Side-chain choices for a nanobody against bacterial arsenate reductase

A proline in a short loop between two helices sits in the middle of this site on bacterial arsenate reductase. The starting nanobody reached it with CDR1 and CDR3, while CDR2 lay against the neighbouring helices and CDR3 continued toward a strand.

Target sequence: MYTLYGIKNCDTCRKARKALDSKDVPYRFHDLREDGLSADLIEHLLERIPLMTLLNKRSTTWRNLDALNKDDIDANSARSLMLEHPTLIKRPLLDTGNGFLVGYRDSDYDKLTG

Starting nanobody: EVQLVESGGGLVQPGGSLRLSCAASGFKFSIYFMSWVRQAPGKGLEWIGRISHFGAAKYNPSLKSLVTISRDNSKNTLYLQMNSLRAEDTATYYCAREKQSSRRVTNYLELLDYWGQGTTVTVSS

Backbone model:
Amino acid sequence: MYTLYGIKNCDTCRKARKALDSKDVPYRFHDLREDGLSADLIEHLLERIPLMTLLNKRSTTWRNLDALNKDDIDANSARSLMLEHPTLIKRPLLDTGNGFLVGYRDSDYDKLTG
Amino acid sequence: EVQLVESGGGLVQPGGSLRLSCAASGFKFSIYFMSWVRQAPGKGLEWIGRISHFGAAKYNPSLKSLVTISRDNSKNTLYLQMNSLRAEDTATYYCAREKQSSRRVTNYLELLDYWGQGTTVTVSS
Repeated sequence: MYTLYGIKNCDTCRKARKALDSKDVPYRFHDLREDGLSADLIEHLLERIPLMTLLNKRSTTWRNLDALNKDDIDANSARSLMLEHPTLIKRPLLDTGNGFLVGYRDSDYDKLTG
Repeated sequence: EVQLVESGGGLVQPGGSLRLSCAASGFKFSIYFMSWVRQAPGKGLEWIGRISHFGAAKYNPSLKSLVTISRDNSKNTLYLQMNSLRAEDTATYYCAREKQSSRRVTNYLELLDYWGQGTTVTVSS
């Protein structure tokens, strides 16, 4: 059983769901907005995904942070920022049980089914 | 310049215990996942485990009961505790840093971008 984290109305999240559905890959969708985003969930992700891999540097929120907050970021401050600003978390995230796919790319999702 | 320096290797008797250390410098240690890897003489690389920036560790299933990985971010130091050592644990032990640019977080050896020079552990009576 895979777990797909994302936001229901996000274009890349819709692409990921379509790819999994079309390949009959069983998964649970966790909507970060509607199903919840807690400090515990963010910590769970950060325990499994390195900080700079998880961090969405393309978000407007990231671009608007001052340079000192960006330079001094660590796992604890990242957890707090991501809780306050969920757009700092890359999406979608696919937990395959033995790893993660971060973001959506056809070539990564094509490999998930035989 | 990224540097990883392992220490604590040496000769130990079968059944013994040993704690290896890895001193890190030249990068922000606290935001990187770190791994231990070993190589027995004449053998390939064997991934031992990795530890998240919060201290949550994941281990090679075949070694899970024999090792404990920990870190002290205030000292920029990674540790490997090994117990009940046997001759087959004789190897060079490497500390390694996990890169942060991958969209795939799997295959832990492929993700390691900087390696120490290693410390040798010999288990012999």

All structures and binding effects here were predicted, and none was measured. Numbering runs sequentially along each chain and follows no antibody scheme. Each variant was made from, and compared with, the best design so far, called the working design.

The first variant was S101R/R103Y in CDR3. Binder S101 only grazed target T53, while binder R103 had a salt bridge to target D108, a backbone hydrogen bond to V102 and contact with the like-charged R105. With both mutations introduced, the prediction was looser binding. No reliable pose emerged. Losing the salt bridge may have mattered, but neither mutation was tested alone.

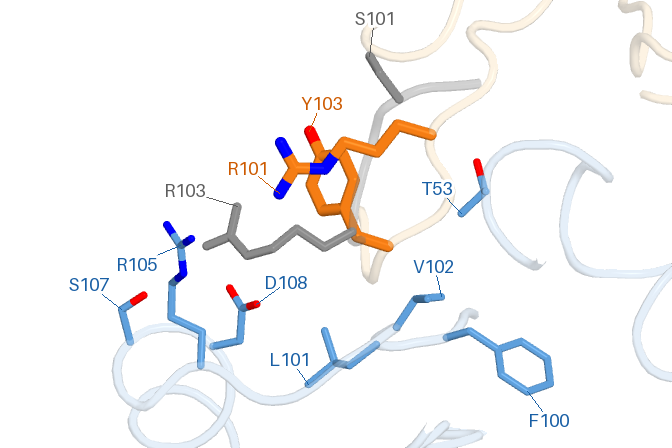
S101R/R103Y laid onto the earlier pose near target T53, V102, R105 and D108, with old side chains gray, new ones orange and target residues blue. These views use one predicted model apiece and draw its polar contacts as dashes; some don't hold up in repeat predictions, and the text doesn't count them.

F33I changed a CDR1 ring that rested on target E47, R48, I49 and the central proline, P50. What it did to predicted binding was weaken it greatly, and the complex could not be placed with confidence. A short, branched side chain probably cannot cover this stretch as a flat ring does.

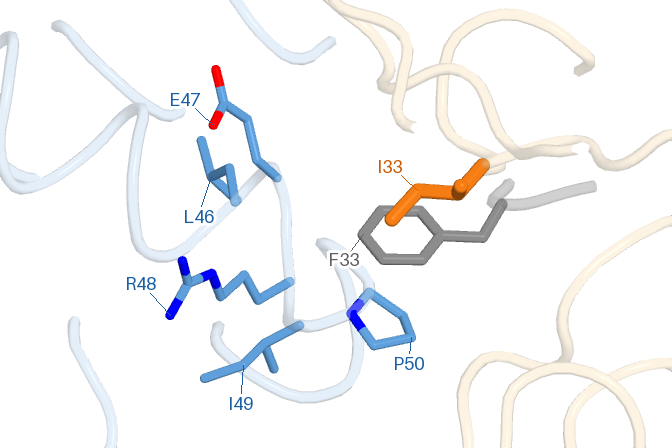
F33I beside target L46 through P50.

R103K kept the positive charge at the binder position that paired with target D108. It was likely very detrimental to binding relative to the working design. The pose was uncertain, so contacts cannot explain the drop, though lysine lacks arginine's broad hydrogen-bonding group.

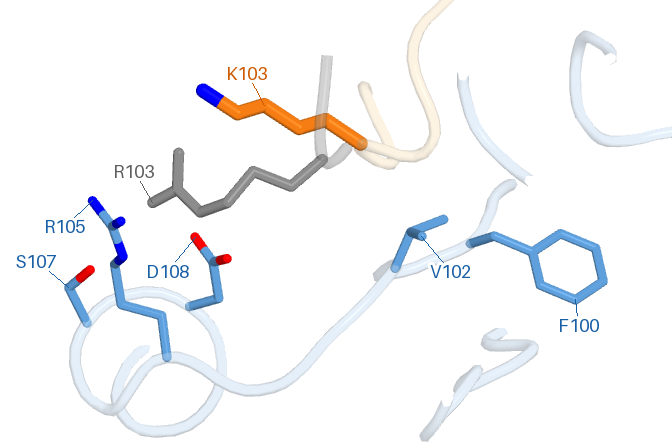
R103K laid onto the earlier pose, near target V102, R105 and D108.

S52Y put a large ring in CDR2, where serine sat against target E47. The predicted effect on binding was strongly negative, with no dependable pose. Since even serine reached the helix, tyrosine probably had too little room.

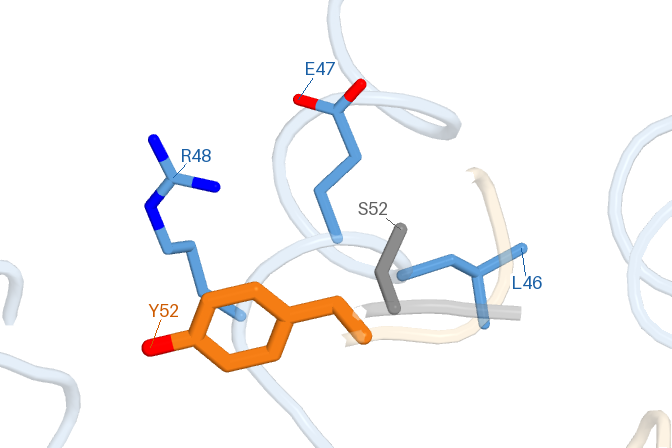
S52Y beside target L46, E47 and R48.

I31Y replaced a CDR1 isoleucine that touched target L51 and D74. With tyrosine introduced, modelled binding became much looser. Its contacts could not be established, but a longer, polar-tipped ring may fit poorly where a compact aliphatic group had been.

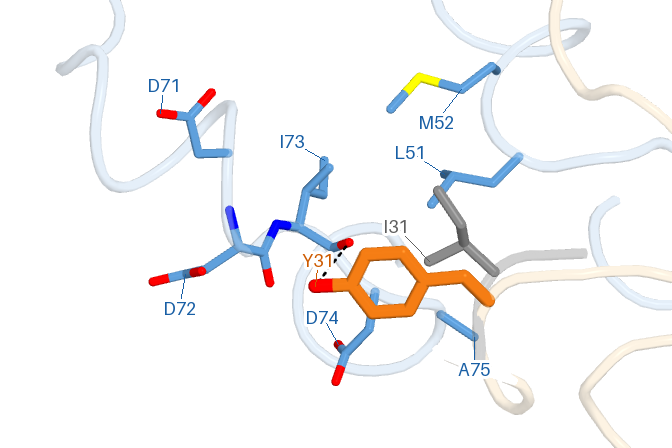
I31Y near target L51, M52 and D71 through A75.

F33Y added just a hydroxyl to the binder ring lying over target E47 through P50. That addition weakened predicted binding sharply and left no trustworthy pose. An aromatic ring alone was apparently insufficient, perhaps because the hydroxyl crowded the target or was buried without a partner.

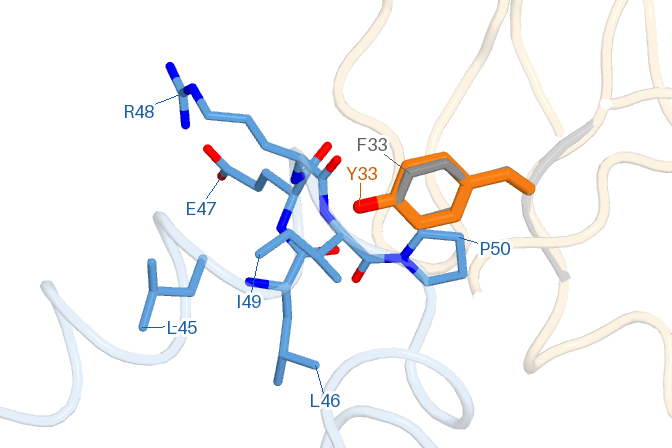
F33Y laid onto the earlier pose, beside target L45 through P50.

S52A/S101T changed two binder serines, the first against target E47 and the second brushing T53. The pair was likely beneficial for binding and became the working design. Binder A52 still touched target E47, and the T101 backbone hydrogen-bonded to target T53. Binder H53 gained packing on target P50 and L51, and binder F54 reached target R79. Meanwhile binder F33 lost target E47, and binder R103 lost its bond to target V102 and moved away from the charge of R105. CDR2 may have settled closer to the helices, although this variant alone could not divide the credit.

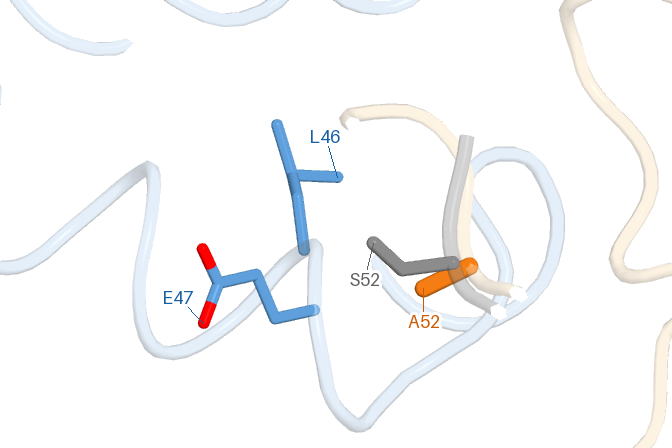
S52A beside target L46 and E47.

F33Y/Q100V altered the binder ring on target R48, I49 and P50, along with a CDR3 glutamine that lay against target M52 and hydrogen-bonded to its backbone. The computed effect on binding was strongly negative, and the pose was unresolved. Valine cannot make that side-chain bond, but F33Y had already fared badly alone, so the cost of Q100V remained unknown.

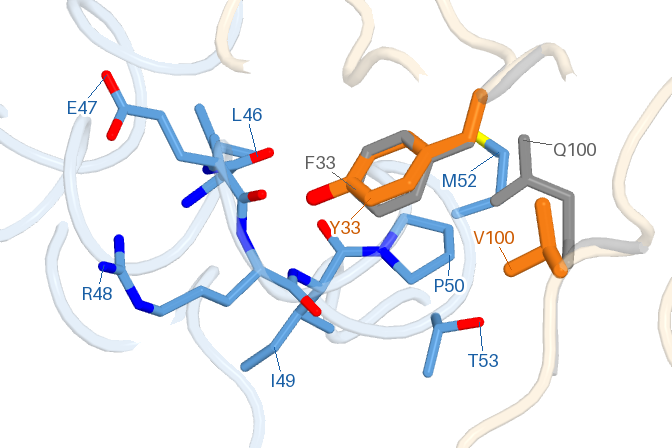
F33Y/Q100V laid onto the earlier pose, near target R48, I49, P50, M52 and T53.

A52S returned serine to the binder position against target E47 while keeping T101. With the hydroxyl back, predicted binding was far looser, and no convincing pose was found. This showed that alanine mattered in the working design, possibly because a methyl group packs without the cost of stripping water from a hydroxyl. The starting design had accommodated serine, however, so the size of the drop went unexplained.

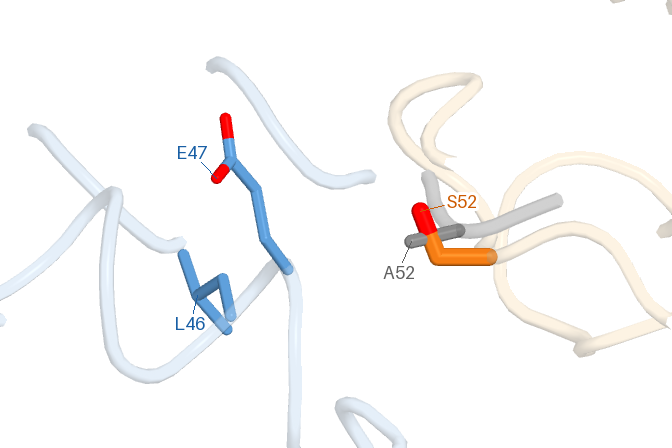
A52S beside target L46 and E47.

A52Y swapped the same alanine, next to target E47, for tyrosine. What this did to modelled binding was weaken it severely. There was no firm pose to inspect, but the result matched S52Y and again suggested limited space.

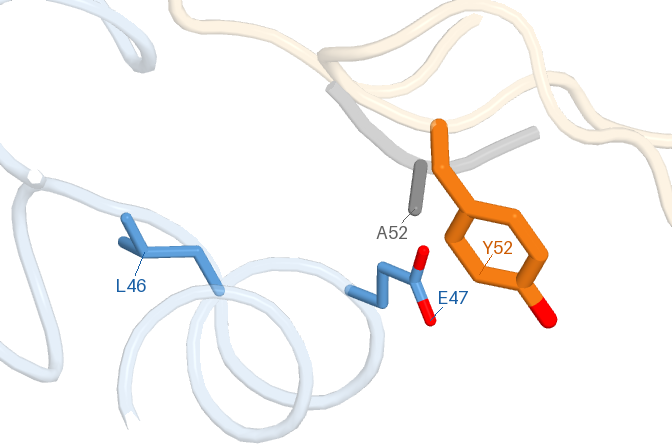
A52Y beside target L46 and E47.

A52S/H53S changed adjacent CDR2 residues. The alanine touched target E47, and the histidine contacted target L46, P50, L51 and A75 while hydrogen-bonding to the backbones of both leucines. The pair was likely highly detrimental to binding, and its placement was uncertain. Serine could hardly span the histidine's contacts, but A52S alone had caused a large loss, so the share due to H53S was unclear.

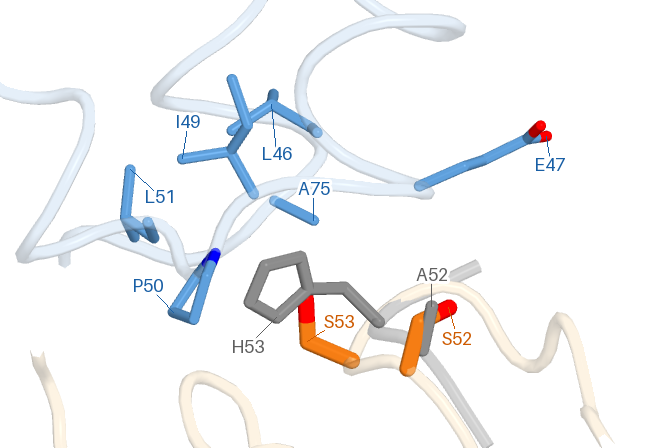
A52S/H53S near target L46, E47, P50, L51 and A75.

S30Y/F54L enlarged a CDR1 serine that skimmed target D74 and replaced a CDR2 ring lying across target E43, L46, A75, N76 and R79. The expected effect on binding was strongly negative, with no reliable structure. Leucine may have covered the two helices less well, or tyrosine may have crowded the target near D74. The two possibilities were not separated.

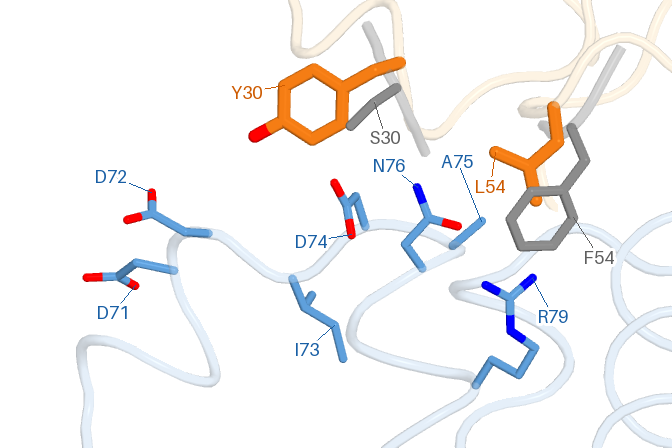
S30Y/F54L near target D74, A75, N76 and R79.

R104I removed a charge from CDR3, where arginine leaned on target L101. With isoleucine introduced, predicted binding was tighter, and the mutation joined the working design. Binder I104 touched target T96 and G99 as well as L101. A compact hydrophobic group probably suited this uncharged patch better. The arginine had also been near target K111 in the starting design, so relief of repulsion may have contributed.

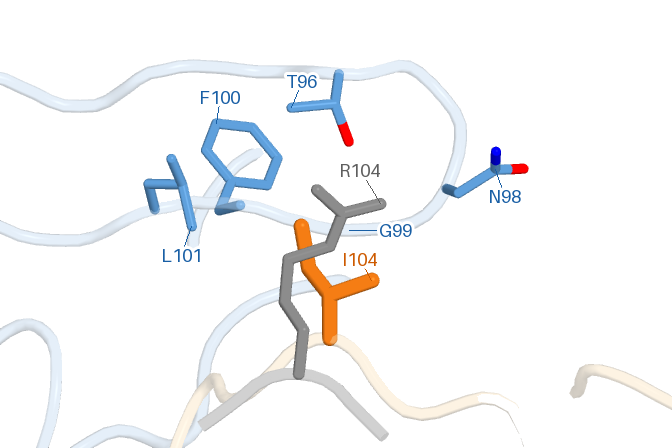
R104I beside target T96, G99 and L101.

F33V shortened the binder side chain covering target R48, I49 and P50. This weakened computed binding by a wide margin. V33 made no consistent contact with the target, and binder H53 lost its hydrogen bond to the target L51 backbone, although binder Q100 picked up target P50. Valine seemed too short to reach the surface, and the gap may have unsettled CDR2.

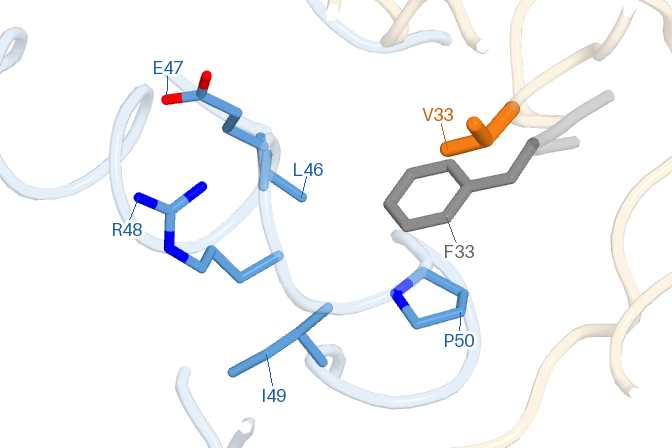
F33V beside target L46 through P50.

F33T put a small polar residue in place of the same ring on target R48 through P50. Relative to the working design, it was likely very harmful to binding. No pose was dependable, but threonine presumably shared valine's short reach while offering even less nonpolar surface.

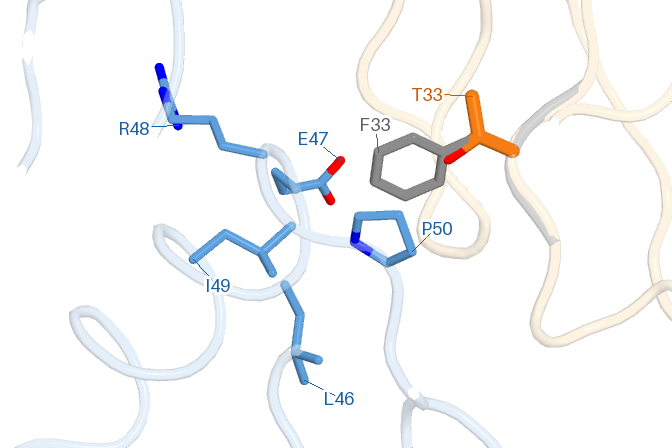
F33T laid onto the earlier pose, beside target L46 through P50.

A52R placed a positive charge where the binder's alanine met the acidic target E47. The predicted effect on binding was strongly negative, and the complex was poorly defined. As with tyrosine, bulk was the probable obstacle, since an opposite charge helps only if the side chain carrying it fits.

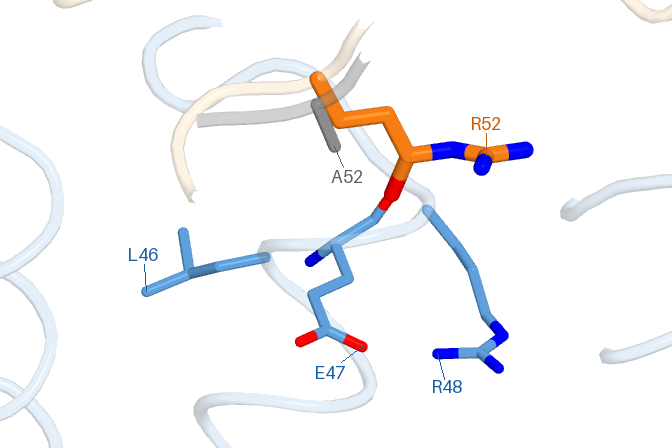
A52R beside target L46, E47 and R48.

R103G removed a CDR3 side chain that by then had no stable contact with the target. With glycine introduced, modelled binding was tighter, and the mutation was kept. New backbone-to-backbone hydrogen bonds joined binder G103 to target F100 and binder V105 to target N98, while binder I104 gave up target G99 and L101. Glycine probably let the loop adopt a shape that paired with the strand edge, a freedom that neither lysine nor tyrosine would have offered, though those were tried in the starting design.

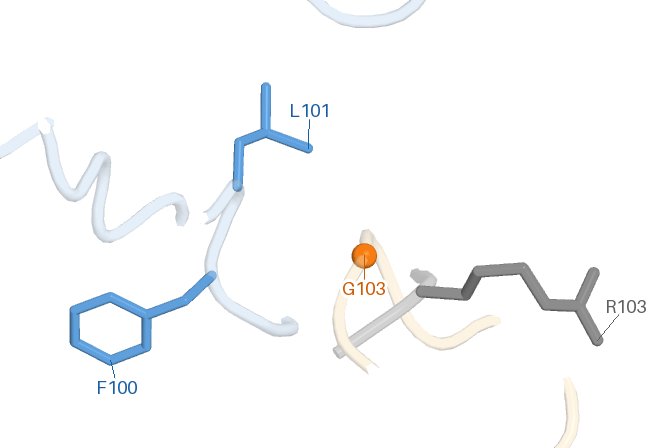
R103G beside target F100 and L101.

The best design overall was S52A/S101T/R103G/I104, the last position coming from R104I. Its predicted binding was far better than that of the start, and its interface was modelled with confidence.

Final nanobody: EVQLVESGGGLVQPGGSLRLSCAASGFKFSIYFMSWVRQAPGKGLEWIGRIAHFGAAKYNPSLKSLVTISRDNSKNTLYLQMNSLRAEDTATYYCAREKQTSGIVTNYLELLDYWGQGTTVTVSS

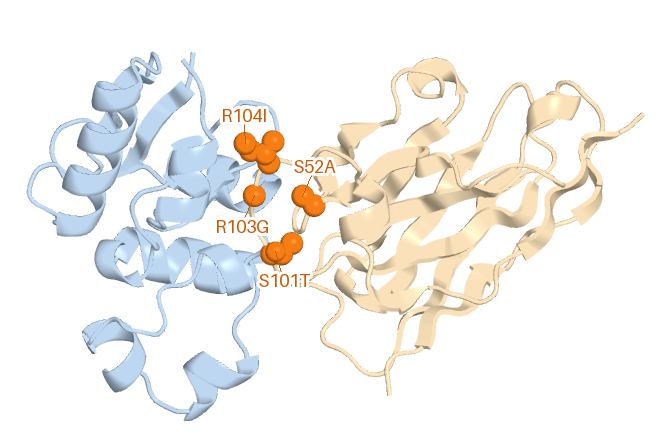
The final complex, with the target pale blue, the binder pale orange and side chains that differ from the start shown as orange spheres.

On the helical side of this target, the predictions favored a close fit. Binder position 33 needed phenylalanine over target E47 through P50, with isoleucine, valine, threonine and tyrosine all faring far worse. Position 52 did best with alanine against target E47, and position 31 preferred isoleucine to tyrosine beside target L51 and D74. Binder H53 and F54 supplied broad ring packing, while K28, H53 and Q100 hydrogen-bonded to the target backbone, K28 at D71 and I73. Those residues looked worth keeping, as did T101 by target T53, though none was changed on its own.

Toward the target strand, the predictions favored glycine at binder position 103, with backbone bonds from CDR3 to target F100 and N98, and a compact hydrophobic residue at 104 against target T96. The changes to avoid were extra bulk at binder positions 31 and 52, a smaller or hydroxyl-bearing side chain at 33, and a charged residue chosen only because an opposite charge lay nearby.